A phenylalanine at the very end of the target sequence lay within the modelled binding site, among helices that mixed hydrophobic side chains with charged ones. The target was an ArnR1-like winged helix-turn-helix domain-containing protein from the TACK group, and the binder was an antibody Fv.

Target sequence: MARIKRSRIELYADVLNALRVHHEGCRITKLSYGANMPVDRIKKTVDELISHGLIARRTDDAGIYVLTVRGWDFLEAF

Starting design: VH: EVQLVESGGGLVQPGGSLRLSCEASEITISDKLMNWVRQAPGKGLEWVSIILEEDLTKYADSVKGRFTISRDNSKNTMYLQMNSLRAEDTAVYYCARLRGRGALEFWGQGTLVTVSS VL: QSVLTQPPSVSAAPGQKVTISCSGSSSNIGSRGVSWYQQLPGTAPKLLIYDDNKRASGIPDRFSGSKSGTSATLGITGLQTGDEADYYCGTNDYSLRGYVFGGGTKLTVL

Backbone model:
Amino acid sequence: MARIKRSRIELYADVLNALRVHHEGCRITKLSYGANMPVDRIKKTVDELISHGLIARRTDDAGIYVLTVRGWDFLEAF
Amino acid sequence: EVQLVESGGGLVQPGGSLRLSCEASEITISDKLMNWVRQAPGKGLEWVSIILEEDLTKYADSVKGRFTISRDNSKNTMYLQMNSLRAEDTAVYYCARLRGRGALEFWGQGTLVTVSS
Amino acid sequence: QSVLTQPPSVSAAPGQKVTISCSGSSSNIGSRGVSWYQQLPGTAPKLLIYDDNKRASGIPDRFSGSKSGTSATLGITGLQTGDEADYYCGTNDYSLRGYVFGGGTKLTVL
Repeated sequence: MARIKRSRIELYADVLNALRVHHEGCRITKLSYGANMPVDRIKKTVDELISHGLIARRTDDAGIYVLTVRGWDFLEAF
Repeated sequence: EVQLVESGGGLVQPGGSLRLSCEASEITISDKLMNWVRQAPGKGLEWVSIILEEDLTKYADSVKGRFTISRDNSKNTMYLQMNSLRAEDTAVYYCARLRGRGALEFWGQGTLVTVSS
Repeated sequence: QSVLTQPPSVSAAPGQKVTISCSGSSSNIGSRGVSWYQQLPGTAPKLLIYDDNKRASGIPDRFSGSKSGTSATLGITGLQTGDEADYYCGTNDYSLRGYVFGGGTKLTVL
């Protein structure tokens, strides 16, 4: 049986939930696993999330992603 | 002082359409969680819709597929396009900003939508 | 039936104290910040309390909020006739994936 595709909002929520449990942030490969997305898909999703201000690159290591205050607000409201 | 002003309400027949506006002053809405909340005459408050970004929107089940929330950042104005209106959509419609931890603030004065059958 | 349950009405004399309850579940009050709103007759709602117990700007300290488990309480002391209004609790609900309100409580100041 074919899997039902996740909506864009559901994909965002899955990435943000994966970050929620890692206070120090996550690298792309851990996000790929945690959000159940291939690496090429997760890279595009992360870029979209950054453009919305829902996540950011960590200031001391741009390869690590962290939730922003707006990202937490998204998870609480959506 | 921050102000939100709703407009565009009026009398419409069932199945008709209306577009509501919420114009903001002294707050920039482009990066805020903006909401529509409605209140039928003599009834309680009912959340309708939220927008974070143009593509990041959510709706109450009662309006999903019929209402569309949108924003024009150049006019600092939020909209609610209401299609296929029903008698139960009759209400005063308010806009409000949702701040983190569940606070709806800066409520406008509301605009009345009456759907007569 | 409202997702959040409030008594339909409460009353007390000027100068007295009243409490208004709001009962929810783990998917809303139990995990999310609770807000309280005052709606004077013929007007828009106004935020009184947010994040369970924080007063909005300009709200006097005779208004207070608290939360225990899945229930929240609005307290109003030193009642004035101008406090006569409808009061709503509200919060995010992660199961319904939206914002929810109580059914409202009409406060009468006798």

Nothing was measured at the bench: every structure and outcome was computed. Numbering runs sequentially along each chain, not by an antibody scheme. Binder residues are marked heavy or light, and the rest are the target's.

At the start, heavy CDR2 covered Arg8, Ile9, Tyr12, His52, Arg70, Phe74 and the terminal Phe78. Heavy Leu33 rested against Asp73, while heavy Arg101, light Arg32 and light Asn92 gathered around Glu76.

The first variant changed heavy aspartate 31 to glutamine and heavy leucine 56 to valine. The aspartate, in CDR1, had grazed Arg70, and the leucine had lain against Ile9, Tyr12, His52 and Phe74. The computed call was worse. No reliable pose emerged. Valine may have been too short for that patch, but the two substitutions were not separated.

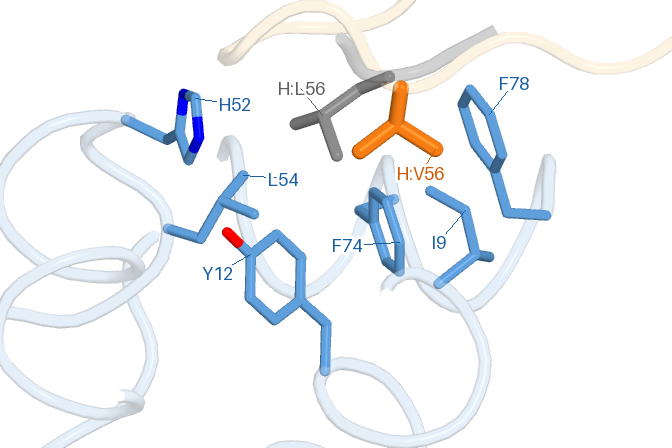
Heavy leucine 56 to valine, overlaid on the earlier pose near Ile9, Tyr12, His52 and Phe74, with the old side chain gray, the new one orange and target residues blue. The close-ups each come from a single predicted structure, whose polar contacts are dashed; the description keeps to bonds found in a majority of the models.

Next came heavy aspartate 55 to phenylalanine with light arginine 97 to alanine. The aspartate had formed a salt bridge with Arg8, while the arginine, in CDR3, had brushed Glu10, Ala77 and Phe78. The prediction flagged this pair as probably looser than the starting design. Its placement was uncertain, leaving the lost charge pair as only one possible cause.

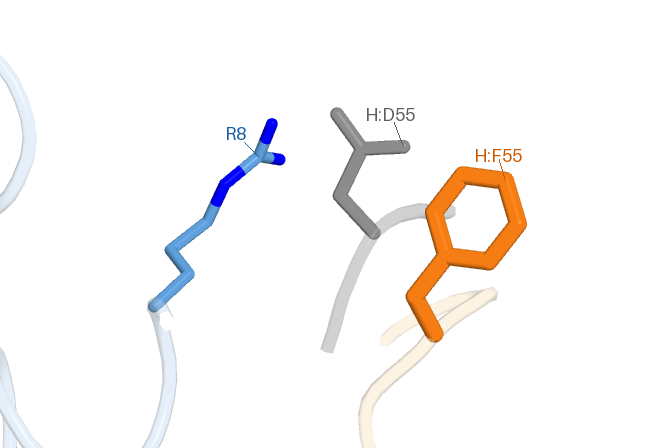
Heavy aspartate 55 to phenylalanine, beside Arg8.

Heavy glutamate 53 to serine removed a side chain that had touched His52 and formed a salt bridge with Arg70. Predicted binding was on par with that of the starting design, which was kept. The serine hydrogen-bonded to His52, and heavy Leu56 lost contact with Ile9. The salt bridge appeared dispensable, perhaps because the new bond compensated.

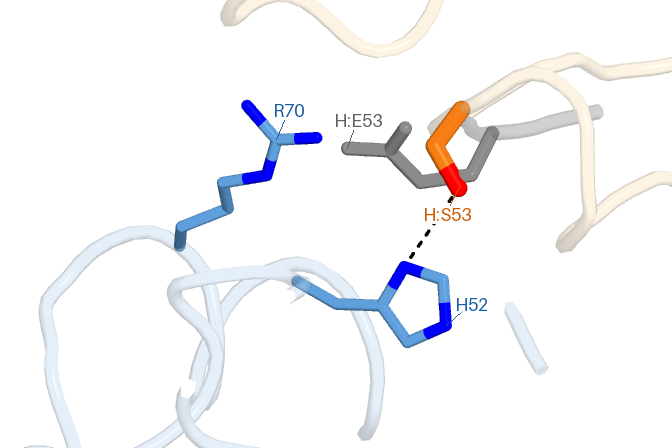
Heavy glutamate 53 to serine, with His52 and Arg70.

Heavy aspartate 31 to tyrosine was combined with heavy leucine 52 to isoleucine. The aspartate had only skimmed Arg70, whereas the leucine, in CDR2, had pressed against Arg70, Phe74 and Phe78. The computed call was far worse. With no dependable pose, either the bulky ring or isoleucine's branching near the backbone could have been responsible.

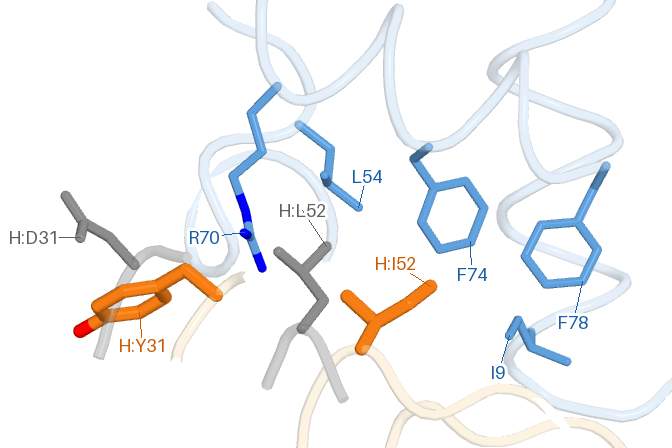
Heavy leucine 52 to isoleucine and heavy aspartate 31 to tyrosine, with Arg70, Phe74 and Phe78.

Heavy leucine 52 to aspartate altered that same contact with Arg70 and the two phenylalanines, this time alone. It was flagged in the prediction as probably much looser than the starting design. The binder could not be placed with confidence. Burying a charge against aromatic rings likely cost more than any pairing with Arg70 could repay.

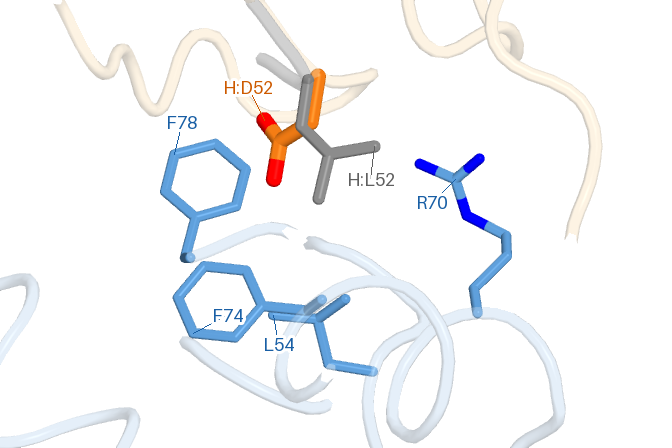
Heavy leucine 52 to aspartate, overlaid on the earlier pose near Leu54, Arg70, Phe74 and Phe78.

Heavy leucine 52 to valine put a smaller hydrophobic residue in the same spot. Predicted binding was worse than that of the starting design. Again there was no trustworthy pose, but the result suggested that this position needed leucine's reach and shape as well as its nonpolar character.

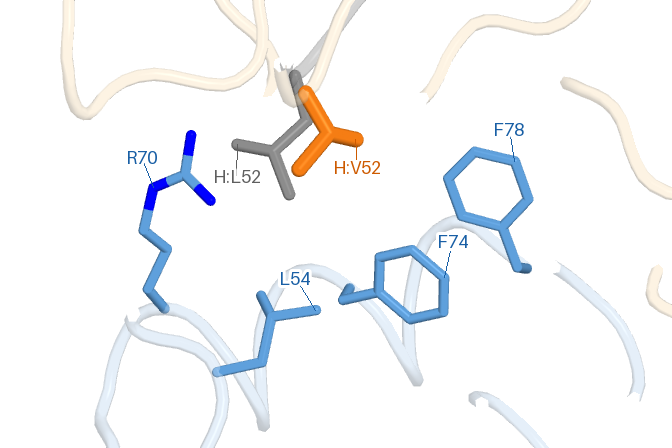
Heavy leucine 52 to valine, with Leu54, Arg70, Phe74 and Phe78.

Another variant changed heavy leucine 33 to tyrosine and light tyrosine 94 to arginine. The leucine, in CDR1, had contacted Asp73, and light Tyr94, in CDR3, had made no lasting contact. The computed call was better, and both substitutions were carried forward. Heavy Tyr33 hydrogen-bonded to the backbone of Arg70 and Phe74 and lay against Asp73, Phe74 and Phe78, while heavy Leu56 left Ile9. Light Arg94 found no stable partner. A ring tipped with a hydroxyl plausibly suited this helix by combining packing with polar bonding, although its effect was not isolated.

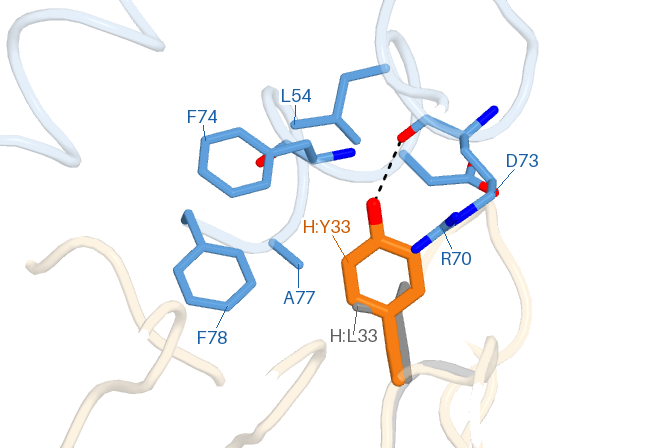
Heavy leucine 33 to tyrosine, with Arg70, Asp73, Phe74 and Phe78.

Heavy tyrosine 33 to aspartate was then paired with heavy arginine 101 to tyrosine. Heavy Tyr33 had held the contacts just described, and the arginine, in CDR3, had only brushed Asp73 and Glu76. The pair was flagged as probably far looser in predicted binding than the best design so far. No convincing pose resulted. Losing the ring and placing an acid near Asp73 were plausible causes, though the CDR3 change may have contributed.

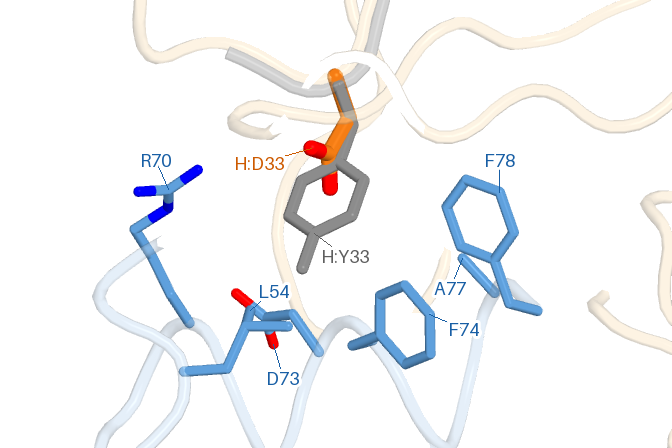
Heavy tyrosine 33 to aspartate, overlaid on the earlier pose near Arg70, Asp73 and Phe74.

Heavy tyrosine 33 to aspartate recurred with light arginine 97 to histidine, replacing the same ring and an arginine that had grazed Phe78. Predicted binding was worse than that of the best design so far. The pose shifted: heavy Asp33 and heavy Glu54 formed salt bridges with Arg70, light His97 met Phe78, and heavy Asp55 lost its salt bridge to Arg8. The new charge pairs apparently could not replace what had been given up.

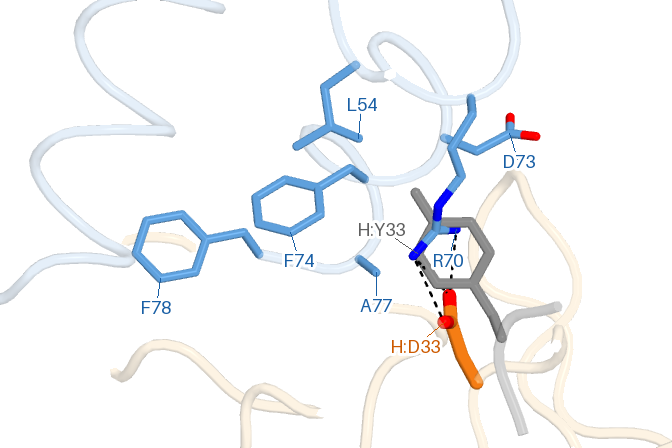
Heavy tyrosine 33 to aspartate, with Arg70, Asp73, Phe74 and Phe78.

Heavy aspartate 31 to phenylalanine came with heavy leucine 52 to phenylalanine. The aspartate had been at the edge of Arg70, and the leucine had rested on Arg70 and Phe78. The computed call was worse. Heavy Phe31 made no consistent contact, while heavy Phe52 reached Ile9, Phe74 and Ala77. Some contacts appeared elsewhere, but heavy Tyr33 lost its bond to the Phe74 backbone, and both it and heavy Ile50 left Phe78. The larger residue at heavy 52 may have crowded its neighbours.

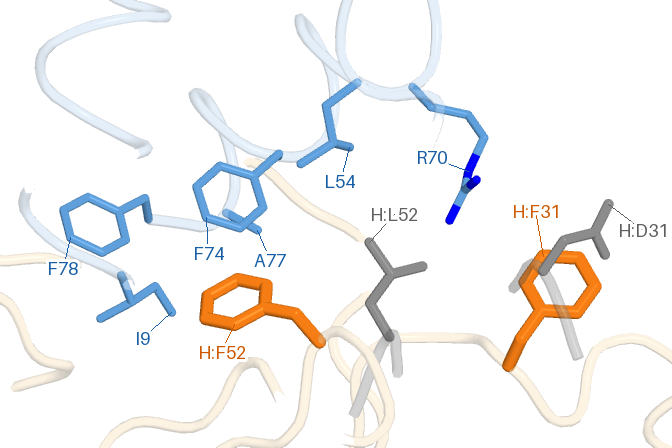
Heavy leucine 52 and heavy aspartate 31 each changed to phenylalanine, with Ile9, Arg70, Phe74, Ala77 and Phe78.

Heavy glutamate 53 to aspartate was tried with light arginine 97 to leucine. The glutamate had hydrogen-bonded to His52 and paired with Arg70, while the arginine had scarcely reached Phe78. The prediction flagged this variant as probably much tighter than the best design so far, and both substitutions were kept. Heavy Asp53 held His52 without the salt bridge, and light Leu97 settled against Glu10 and Phe78. Heavy Leu52 gained Phe74 and a backbone hydrogen bond to Arg70, and heavy Tyr33 exchanged Phe78 for Ala77. Heavy Ile50 lost Phe78, and heavy Leu56 lost Phe74. Leucine likely suited the terminal ring better than a charged side chain, but the shorter acid may also have helped its loop settle.

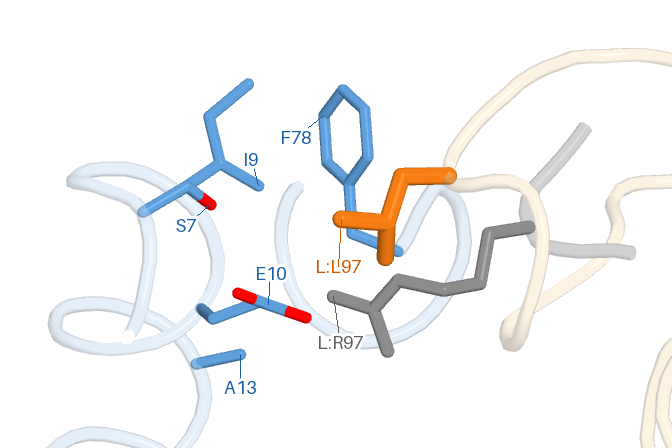
Light arginine 97 to leucine, with Ile9, Glu10 and Phe78.

Light arginine 32 to lysine changed a CDR1 residue that had lain along Glu76 and hydrogen-bonded to the backbone of Leu75, Glu76 and Phe78. Predicted binding was better than that of the best design so far, and the lysine was retained. It kept those contacts except the bond to Phe78, while heavy Arg101 lost a salt bridge to Glu76. The contacts did not explain the gain, though a compact amine may fit the carbonyls at a helix end more easily.

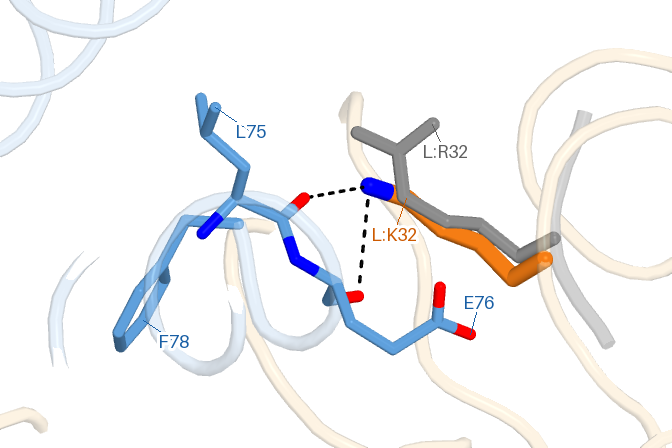
Light arginine 32 to lysine, with Leu75, Glu76 and Phe78.

Heavy glutamate 54 to isoleucine was combined with light glycine 33 to tyrosine. The glutamate, in CDR2, had lacked a steady partner, and the glycine, in CDR1, had bonded through its backbone to Glu76. The computed call was worse. Light Tyr33 kept that bond and leaned on Glu76, while heavy Ile54 met Tyr12 and His52. Heavy Asp53 gained a salt bridge to Arg70, and heavy Leu56 reached Arg8 and Ile9. However, heavy Asp31 and heavy Tyr33 lost their hydrogen bonds to Arg70, and the latter also left Asp73. Heavy CDR2 seemed to have gained at the expense of heavy CDR1.

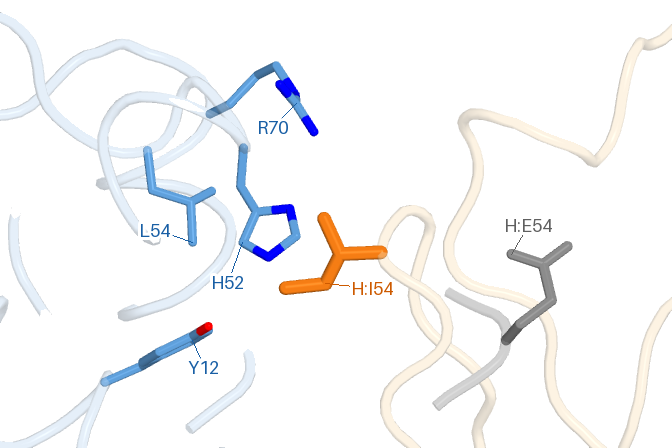
Heavy glutamate 54 to isoleucine near Tyr12, His52 and Arg70, with the earlier binder overlaid on the new pose.

Heavy glycine 100 to serine added a small side chain at a CDR3 position that had grazed Asp73. It was flagged in the prediction as probably indistinguishable from the best design so far, and was not kept. The serine touched Asp73 just as faintly, suggesting that there was room for it but little to gain.

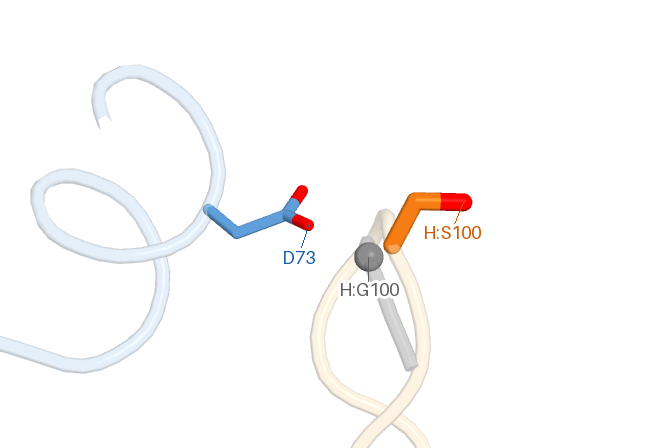
Heavy glycine 100 to serine, beside Asp73.

Heavy glutamate 54 to isoleucine returned with light aspartate 52 to asparagine, in light CDR2. Neither original residue had consistently touched the target. Predicted binding was worse than that of the best design so far. Light Asn52 stayed unengaged, heavy Ile54 again met Tyr12 and His52, and the same heavy CDR2 gains and CDR1 losses followed. The repetition pointed toward the shared isoleucine, although it was never tested alone.

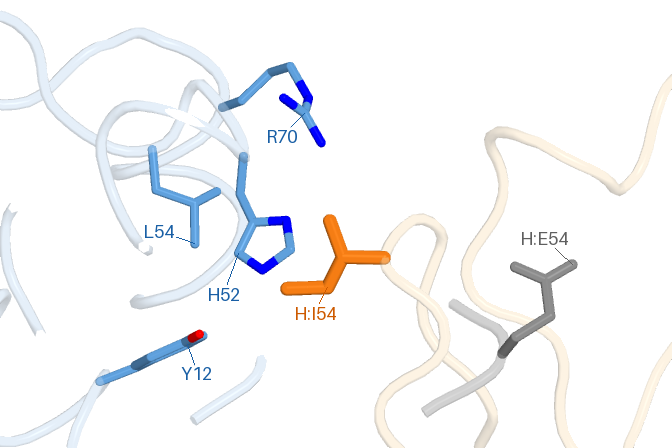
Heavy glutamate 54 to isoleucine beside Tyr12, His52, Leu54 and Arg70, with the earlier binder superimposed on this variant's pose.

The best design overall carried heavy leucine 33 to tyrosine, heavy glutamate 53 to aspartate, light arginine 32 to lysine, light tyrosine 94 to arginine and light arginine 97 to leucine. It was predicted to bind far better than the start, with a confidently modelled interface.

Final design: VH: EVQLVESGGGLVQPGGSLRLSCEASEITISDKYMNWVRQAPGKGLEWVSIILDEDLTKYADSVKGRFTISRDNSKNTMYLQMNSLRAEDTAVYYCARLRGRGALEFWGQGTLVTVSS VL: QSVLTQPPSVSAAPGQKVTISCSGSSSNIGSKGVSWYQQLPGTAPKLLIYDDNKRASGIPDRFSGSKSGTSATLGITGLQTGDEADYYCGTNDRSLLGYVFGGGTKLTVL

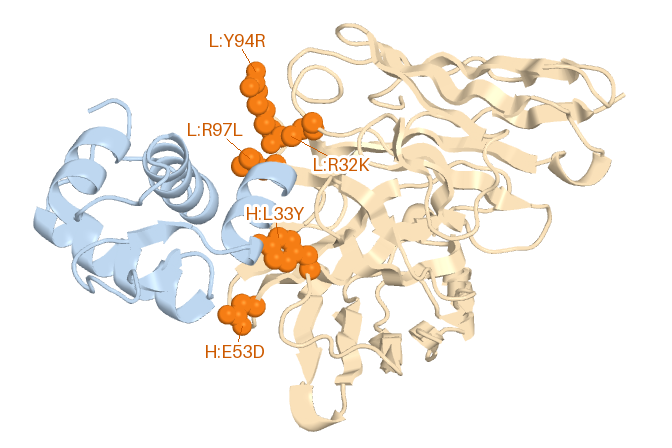
The final complex, with the target pale blue, the binder pale orange and side chains that differ from the start as orange spheres.

The predictions favored closely fitted hydrophobic contact around Phe74 and Phe78, supported by hydrogen bonds to the target's backbone. That meant tyrosine at heavy 33 along the last helix, leucine at heavy 52 against both rings, and lysine at light 32 by the helix end. Leucine at light 97 beside Phe78 and aspartate at heavy 53 on His52 were favored as a pair, and heavy 53 did not need a salt bridge to Arg70. Paired substitutions gave weaker support for keeping leucine at heavy 56 against Tyr12 and His52, and aspartate at heavy 55 near Arg8. The predictions went against a smaller or acidic residue at heavy 52, and against variants with isoleucine or phenylalanine there, aspartate at heavy 33 or isoleucine at heavy 54. Extra contacts elsewhere did not pay when heavy Tyr33 lost part of its hold on the backbone.